# Reading the interface of a minibinder for a MerR-family regulator

The target is a MerR-family transcriptional regulator from Pseudomonadota, or possibly one domain of it. The site is mostly helical, with contributions from strands and loops, and it mixes several arginines with histidine, glutamate and tyrosine side chains.

Target sequence: MPESSVHGLTIGALAARTGVHLETIRYYERIGLVPLPSRSPAGHRRYDAEAIRRLTFVRRCRELGFPLESIGAMLGLVDRQAVTCSEVQTIVRHHLTEVRAKLADLERLDRALSGMLSACPGDDRPDCPILDALMRPDANGPGC

Starting binder, 64 residues: DRRFDEFIDLYAADPDAVLDKFDGEEAEKIAKFFGGEDEGDAFEDSMSPEEQDAFYEMMKAAVA

All structures and changes in binding described here come from computation, not experiment. Each mutant is made from and compared with the baseline, the best design up to that point. Residues belong to the binder unless marked as the target's.

## Arginine 2 to glutamate

Arg2, in the opening loop, hydrogen-bonds to the backbone of target Gly65 and lies near the like charges of target Arg62 and Lys102. With glutamate here, the mutant ranks far worse and is dropped. It has no reliable placement on the target. Reversing the charge might have relieved repulsion, so the contacts offer no clear explanation.

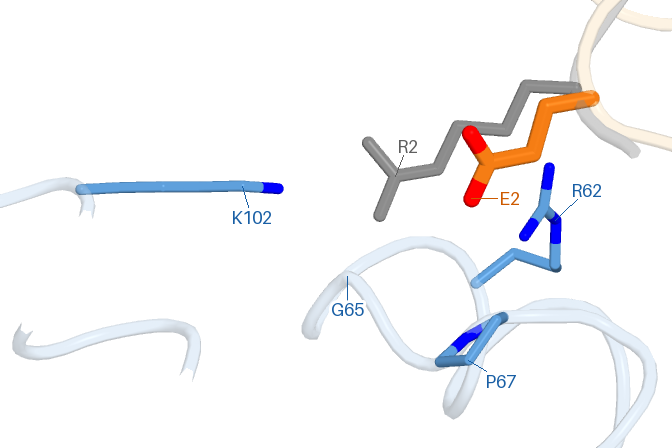
Arginine 2 (gray) to glutamate (orange), overlaid on the baseline pose, with target Arg62, Gly65, Pro67 and Lys102 in blue. Each close-up shows one of several predicted models, with close polar atoms joined by dashes; some don't hold up in repeat predictions, and the text doesn't count them.

## Aspartate 41 to proline and glutamate 44 to aspartate

In helix 4, Asp41 forms salt bridges with target Arg39 and Arg45, and Glu44 with target Arg26. The pair ranks far worse, so the baseline stands. No dependable complex emerges. Proline removes a charge and may distort the helix, while aspartate has less reach than glutamate; either could be responsible.

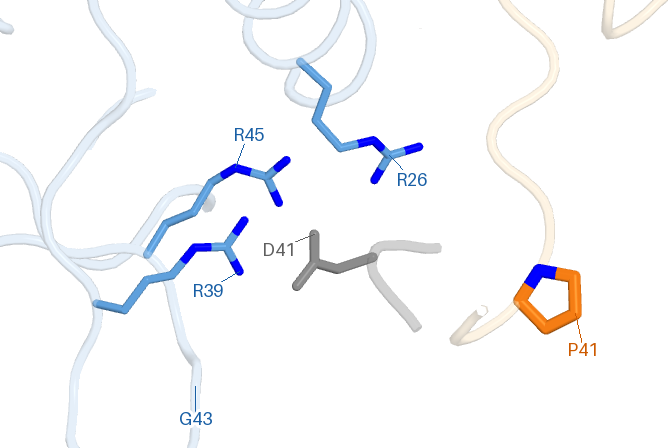
Aspartate 41 to proline, overlaid on the baseline pose near target Arg26, Arg39 and Arg45.

## Phenylalanine 34 to tyrosine

Phe34 in helix 3 rests against target Glu23. Tyrosine ranks worse and is not kept. The docking becomes uncertain, perhaps because the added hydroxyl lacks room or a hydrogen-bond partner.

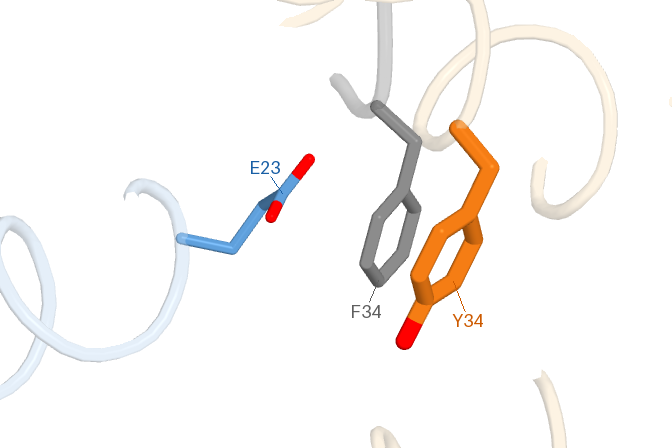
Phenylalanine 34 to tyrosine, beside target Glu23.

## Aspartate 1 to proline

Asp1, at the tip of the chain, only grazes target Leu68. The mutant ranks about the same, and the baseline keeps aspartate. Pro1 brushes target Tyr27, while Asp5 gains a hydrogen bond to target Tyr28 and Ile8 meets target Glu23 and Thr24. These adjustments apparently add up to little.

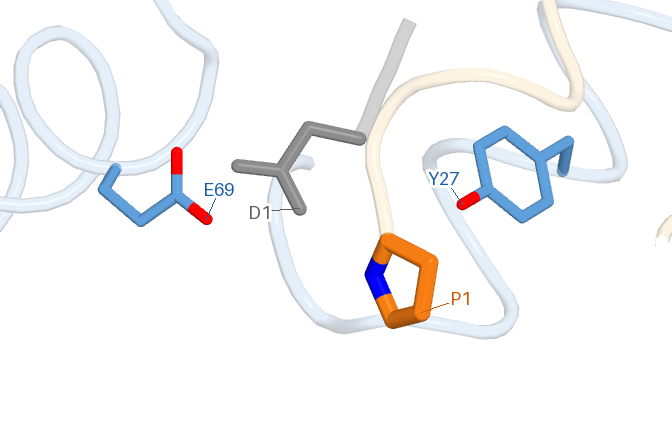
Aspartate 1 to proline, with target Tyr27 and Glu69.

## Phenylalanine 33 to aspartate

Phe33 in helix 3 lays its ring against target Glu23, and its backbone hydrogen-bonds to target Arg26. Aspartate ranks far worse and is discarded. The binder finds no well-defined position, plausibly because a broad packing surface has become a small acid facing another acid.

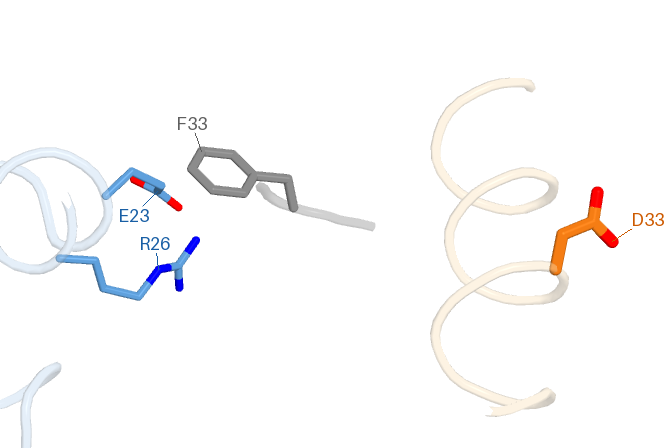
Phenylalanine 33 to aspartate, superposed on the baseline pose with target Glu23 and Arg26.

## Isoleucine 8 to glutamate

Ile8 in helix 1 leans on target His21. This swap ranks far worse, leaving the baseline unchanged. The new contacts cannot be read with confidence, but glutamate probably sacrifices nonpolar packing and brings negative charge close to target Glu23.

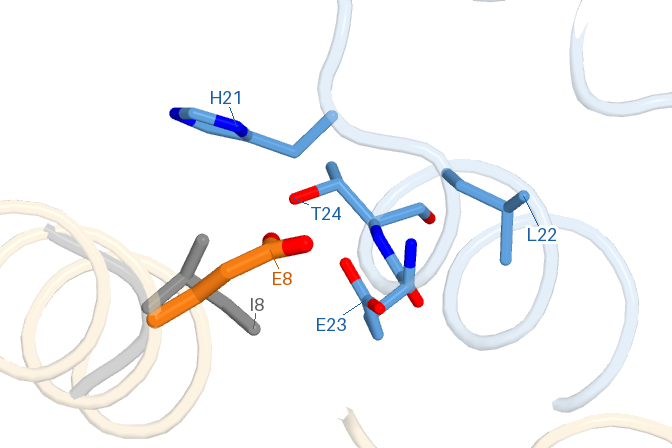
Isoleucine 8 to glutamate, overlaid on the baseline pose beside target His21, Glu23 and Thr24.

## Glutamate 44 to tyrosine

Glu44 is the helix 4 salt-bridge partner of target Arg26. With tyrosine in its place, the mutant ranks better and becomes the baseline. Tyr44 lies against that same arginine. Elsewhere, the backbones of Gly36 and Pro49 gain hydrogen bonds to target Arg26 and Arg30 respectively, and Asp45 pairs with target Arg45. An aromatic face suits arginine's flat guanidinium group, and may hold it where other partners can reach it.

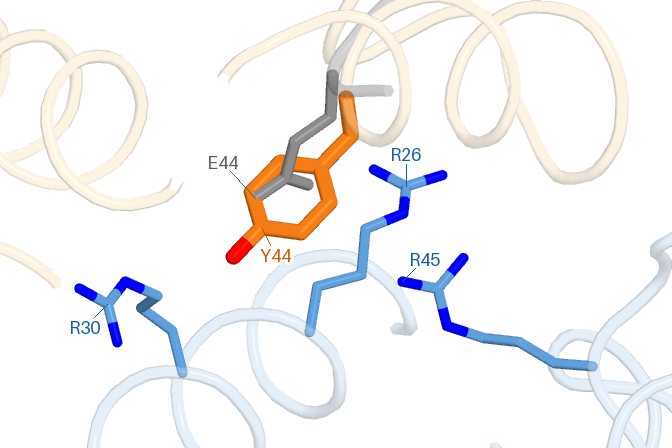
Glutamate 44 to tyrosine, among target Arg26, Arg30 and Arg45.

## Glycine 36 to glutamine and tyrosine 56 to arginine

The loop residue Gly36 hydrogen-bonds through its backbone to target Arg26. Tyr56 in helix 5 sits against target Tyr27 and Arg30 and hydrogen-bonds to the former's backbone. Together the swaps rank far worse, and neither is kept. The complex is poorly defined. Glutamine may strain a turn suited to glycine, or the new arginine may repel target Arg30.

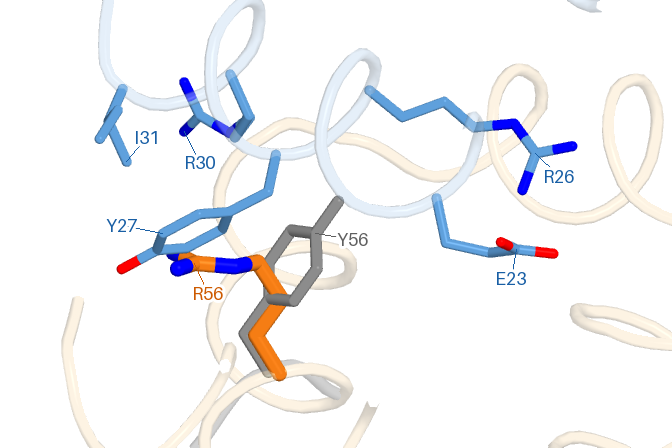
Tyrosine 56 to arginine, superposed on the baseline pose near target Arg26, Tyr27 and Arg30.

## Aspartate 41 to leucine

In the current baseline, Asp41 bridges target Arg26 and Arg45. Leucine ranks far worse and is set aside. No convincing bound arrangement remains, which suggests that this spot between arginines needs a compensating charge that a hydrocarbon cannot supply.

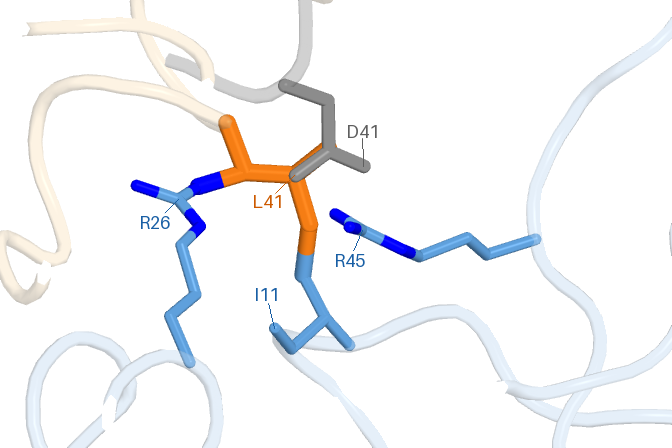
Aspartate 41 to leucine, with target Ile11, Arg26 and Arg45.

## Phenylalanine 33 to methionine and lysine 60 to serine

Phe33 still contacts target Glu23 and Arg26, whereas Lys60 in helix 5 just skims target Tyr27. The double mutant ranks far worse, and the baseline holds. Its placement is unreliable. Trading a rigid ring for a flexible chain seems the likelier cause, although the serine cannot be excluded.

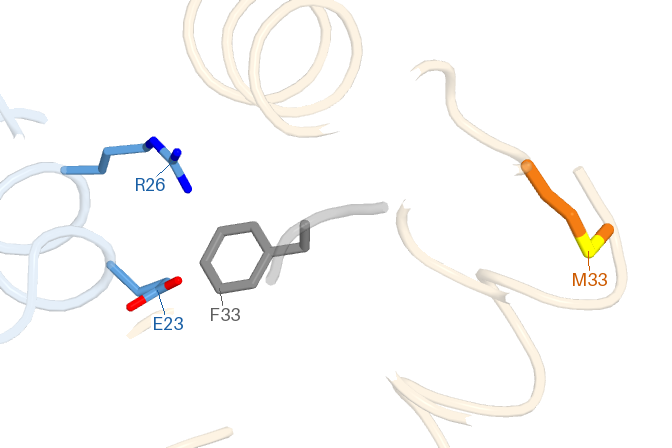
Phenylalanine 33 to methionine, overlaid on the baseline pose with target Glu23 and Arg26.

## Isoleucine 8 to leucine and phenylalanine 34 to asparagine

Ile8 touches target His21, and Phe34 touches target Glu23. This combination ranks far worse and goes no further. The binder has no settled orientation. Asparagine removes an aromatic surface and leucine shifts a branch point, so packing could suffer at either position.

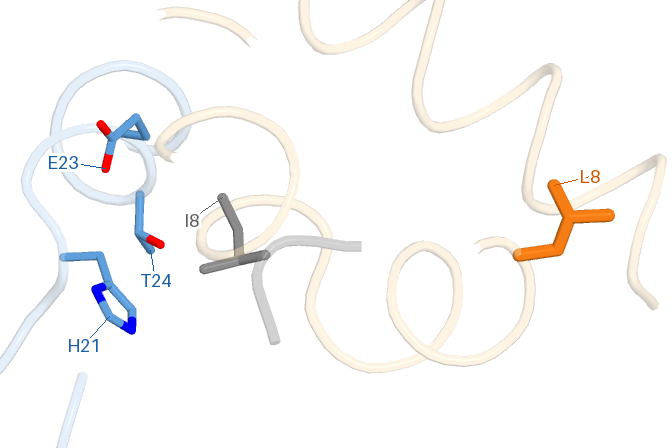
Isoleucine 8 to leucine, superposed on the baseline pose beside target His21, Glu23 and Thr24.

## Aspartate 1 to glutamine and tyrosine 44 to glutamine

Asp1 makes glancing contact with target Tyr27, Arg62 and Leu68, while Tyr44 covers target Arg26. The mutant ranks far worse, so both residues stay. Its interface cannot be assigned reliably. Since position 1 tolerates proline in the starting design, suspicion falls on the lost ring, though this pair does not isolate it.

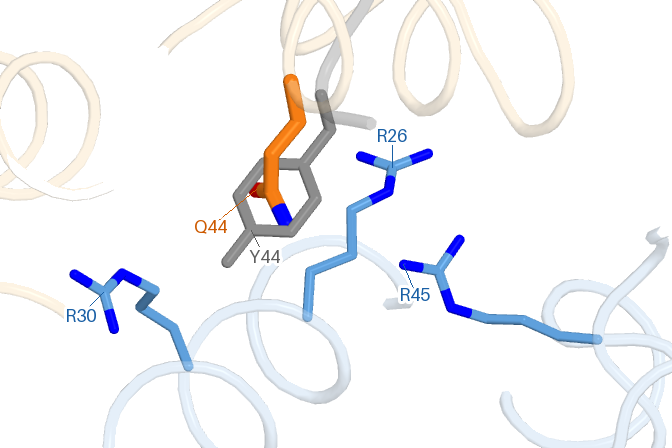
Tyrosine 44 to glutamine, with target Arg26, Arg30 and Arg45.

## Isoleucine 8 to serine

Ile8 offers a branched hydrocarbon to target His21. Serine ranks worse and is not adopted. Ser8 hydrogen-bonds to target Thr24, Phe4 reaches target Glu23, and Arg2 presses against the like-charged target Arg62. The new bond apparently fails to repay the lost bulk, and the crowding of positive charges may add to the cost.

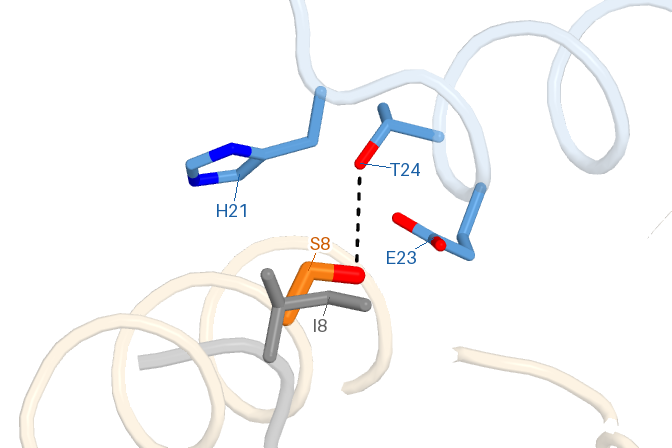
Isoleucine 8 to serine, near target His21, Glu23 and Thr24.

## Aspartate 53 to tryptophan

Asp53 in helix 5 forms a salt bridge with target Arg30. The tryptophan mutant ranks far worse and is dropped. Its docking is unresolved; lost charge pairing and added bulk are both plausible causes. An aromatic ring, it seems, cannot replace every acid that faces an arginine.

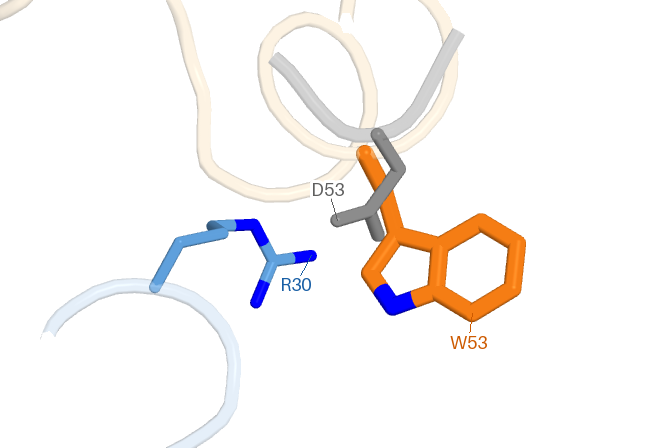
Aspartate 53 to tryptophan, beside target Arg30.

## Alanine 12 to tyrosine

Ala12 in helix 1 has no consistent contact with the target. Tyrosine ranks better here and joins Tyr44 in the baseline. Tyr12 settles against target His21 and Glu23 and hydrogen-bonds to the glutamate. One helical turn beyond Ile8, the longer side chain probably spans a gap that alanine leaves open, extending the interface without giving up an existing side-chain contact.

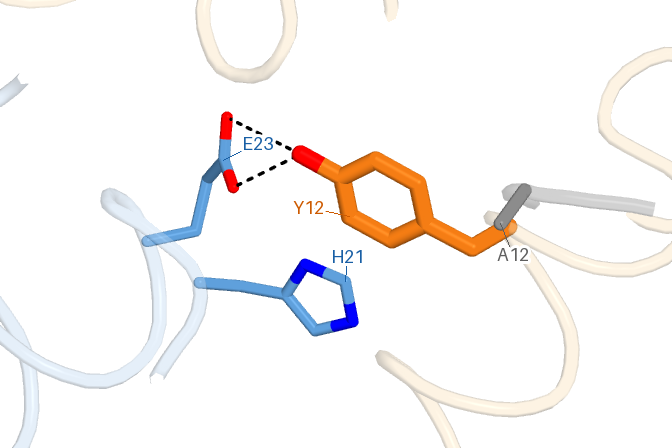
Alanine 12 to tyrosine, with target His21 and Glu23.

## Tyrosine 44 to phenylalanine and proline 49 to aspartate

Tyr44 lies on target Arg26, and the backbone of Pro49 in helix 5 hydrogen-bonds to target Arg30. The result ranks far worse, and the baseline is retained. Yet both interactions survive, and Asp49 adds packing against target Arg30, so the contacts do not explain the drop. The tyrosine hydroxyl or proline's rigidity could matter.

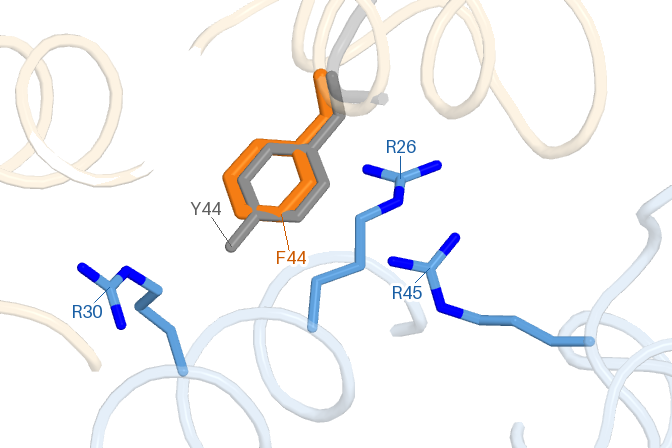
Tyrosine 44 to phenylalanine, among target Arg26, Arg30 and Arg45.

## Phenylalanine 33 to arginine and tyrosine 56 to glutamine

Phe33 engages target Glu23 and Arg26, and Tyr56 engages target Tyr27 and Arg30. Replacing both ranks far worse, so neither swap carries forward. No trustworthy complex is predicted. Flexible polar chains probably cover this target helix less well than rings do, but their separate effects are unknown.

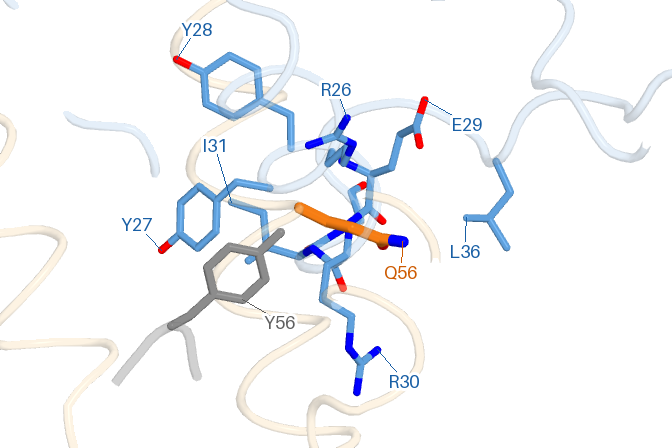
Tyrosine 56 to glutamine, overlaid on the baseline pose near target Tyr27, Arg30 and Ile31.

## Arginine 2 to glutamate and phenylalanine 4 to methionine

In this baseline Arg2 has no persistent target partner, and Phe4 in helix 1 rests on target Tyr27. The mutant ranks better, and both swaps enter the baseline. Glu2 nestles against target Arg62, Pro67 and Leu68, hydrogen-bonding to the leucine's backbone. Met4 keeps the contact with target Tyr27, while Asp5 gains packing against target Tyr28 and Ile8 against target Thr24.

The same glutamate ranks far worse alone in the starting design, so its effect appears to depend on context. Pliable methionine may let this end of the binder seat differently, or the added tyrosines may steady it. Neither swap can take sole credit.

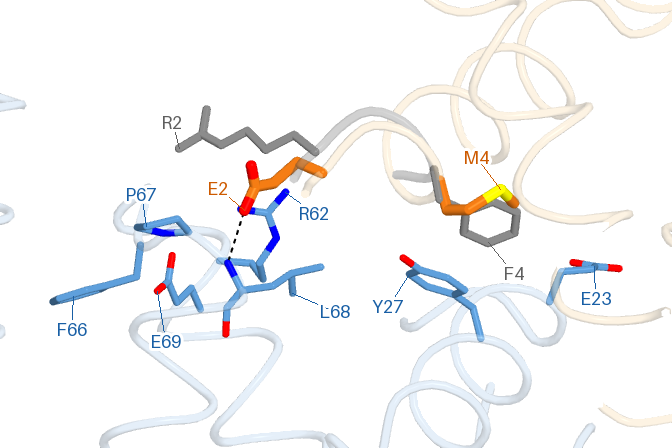
Arginine 2 to glutamate and phenylalanine 4 to methionine, with target Tyr27, Arg62, Pro67 and Leu68.

## Isoleucine 8 to histidine

Ile8 now fits against target His21, Glu23 and Thr24. Histidine ranks far worse, and isoleucine stays. His8 still touches target Glu23 and Thr24 and hydrogen-bonds to the threonine, but loses target His21. As with serine, a polar bond seems a poor exchange for well-shaped nonpolar packing.

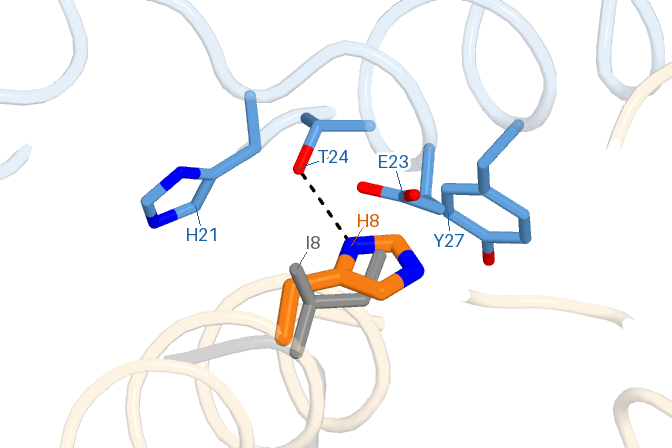
Isoleucine 8 to histidine, near target His21, Glu23, Thr24 and Tyr27.

## The resulting design and what the target favors

The best design carries arginine 2 to glutamate, phenylalanine 4 to methionine, alanine 12 to tyrosine and glutamate 44 to tyrosine. It ranks far better than the start, and its interface is predicted with confidence.

Final binder: DERMDEFIDLYYADPDAVLDKFDGEEAEKIAKFFGGEDEGDAFYDSMSPEEQDAFYEMMKAAVA

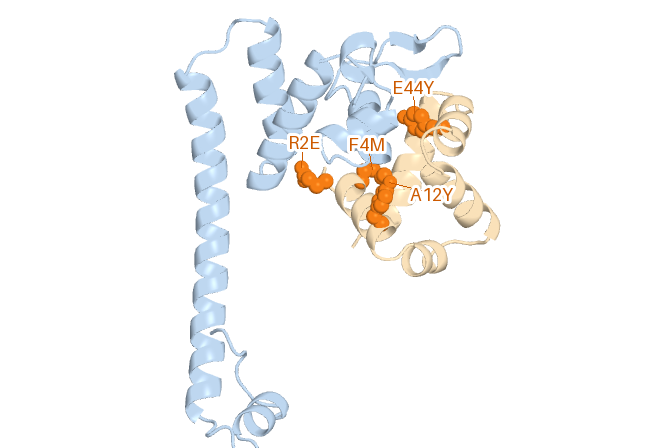
The whole final complex, with the target pale blue, the binder pale orange and side chains that differ from the start as orange spheres.

The predictions favor nonpolar and aromatic side chains around target His21, Glu23 and Thr24, polar as that patch is: isoleucine at binder position 8, tyrosine at 12, and phenylalanine at 33 and 34. Met4 and Tyr56 continue the packing over target Tyr27. Glu2 is favored only in the company of Met4 and the added tyrosines.

For the target's arginines, the predictions favor acids supported by rings and backbone hydrogen bonds. Asp5 pairs with target Arg62, Asp41 with target Arg26 and Arg45, Asp45 with target Arg39 and Arg45, and Asp53 with target Arg30. Tyr44 and the Gly36 backbone further enclose target Arg26, much as Tyr56 and the Pro49 backbone do target Arg30.

The computed rankings argue against polar residues at position 8, an acid at 33, an added hydroxyl at 34, and hydrophobic replacements for Asp41 or Asp53. Giving up Tyr44 or Tyr56 also looks unfavorable, although the evidence for Tyr56 comes entirely from paired swaps.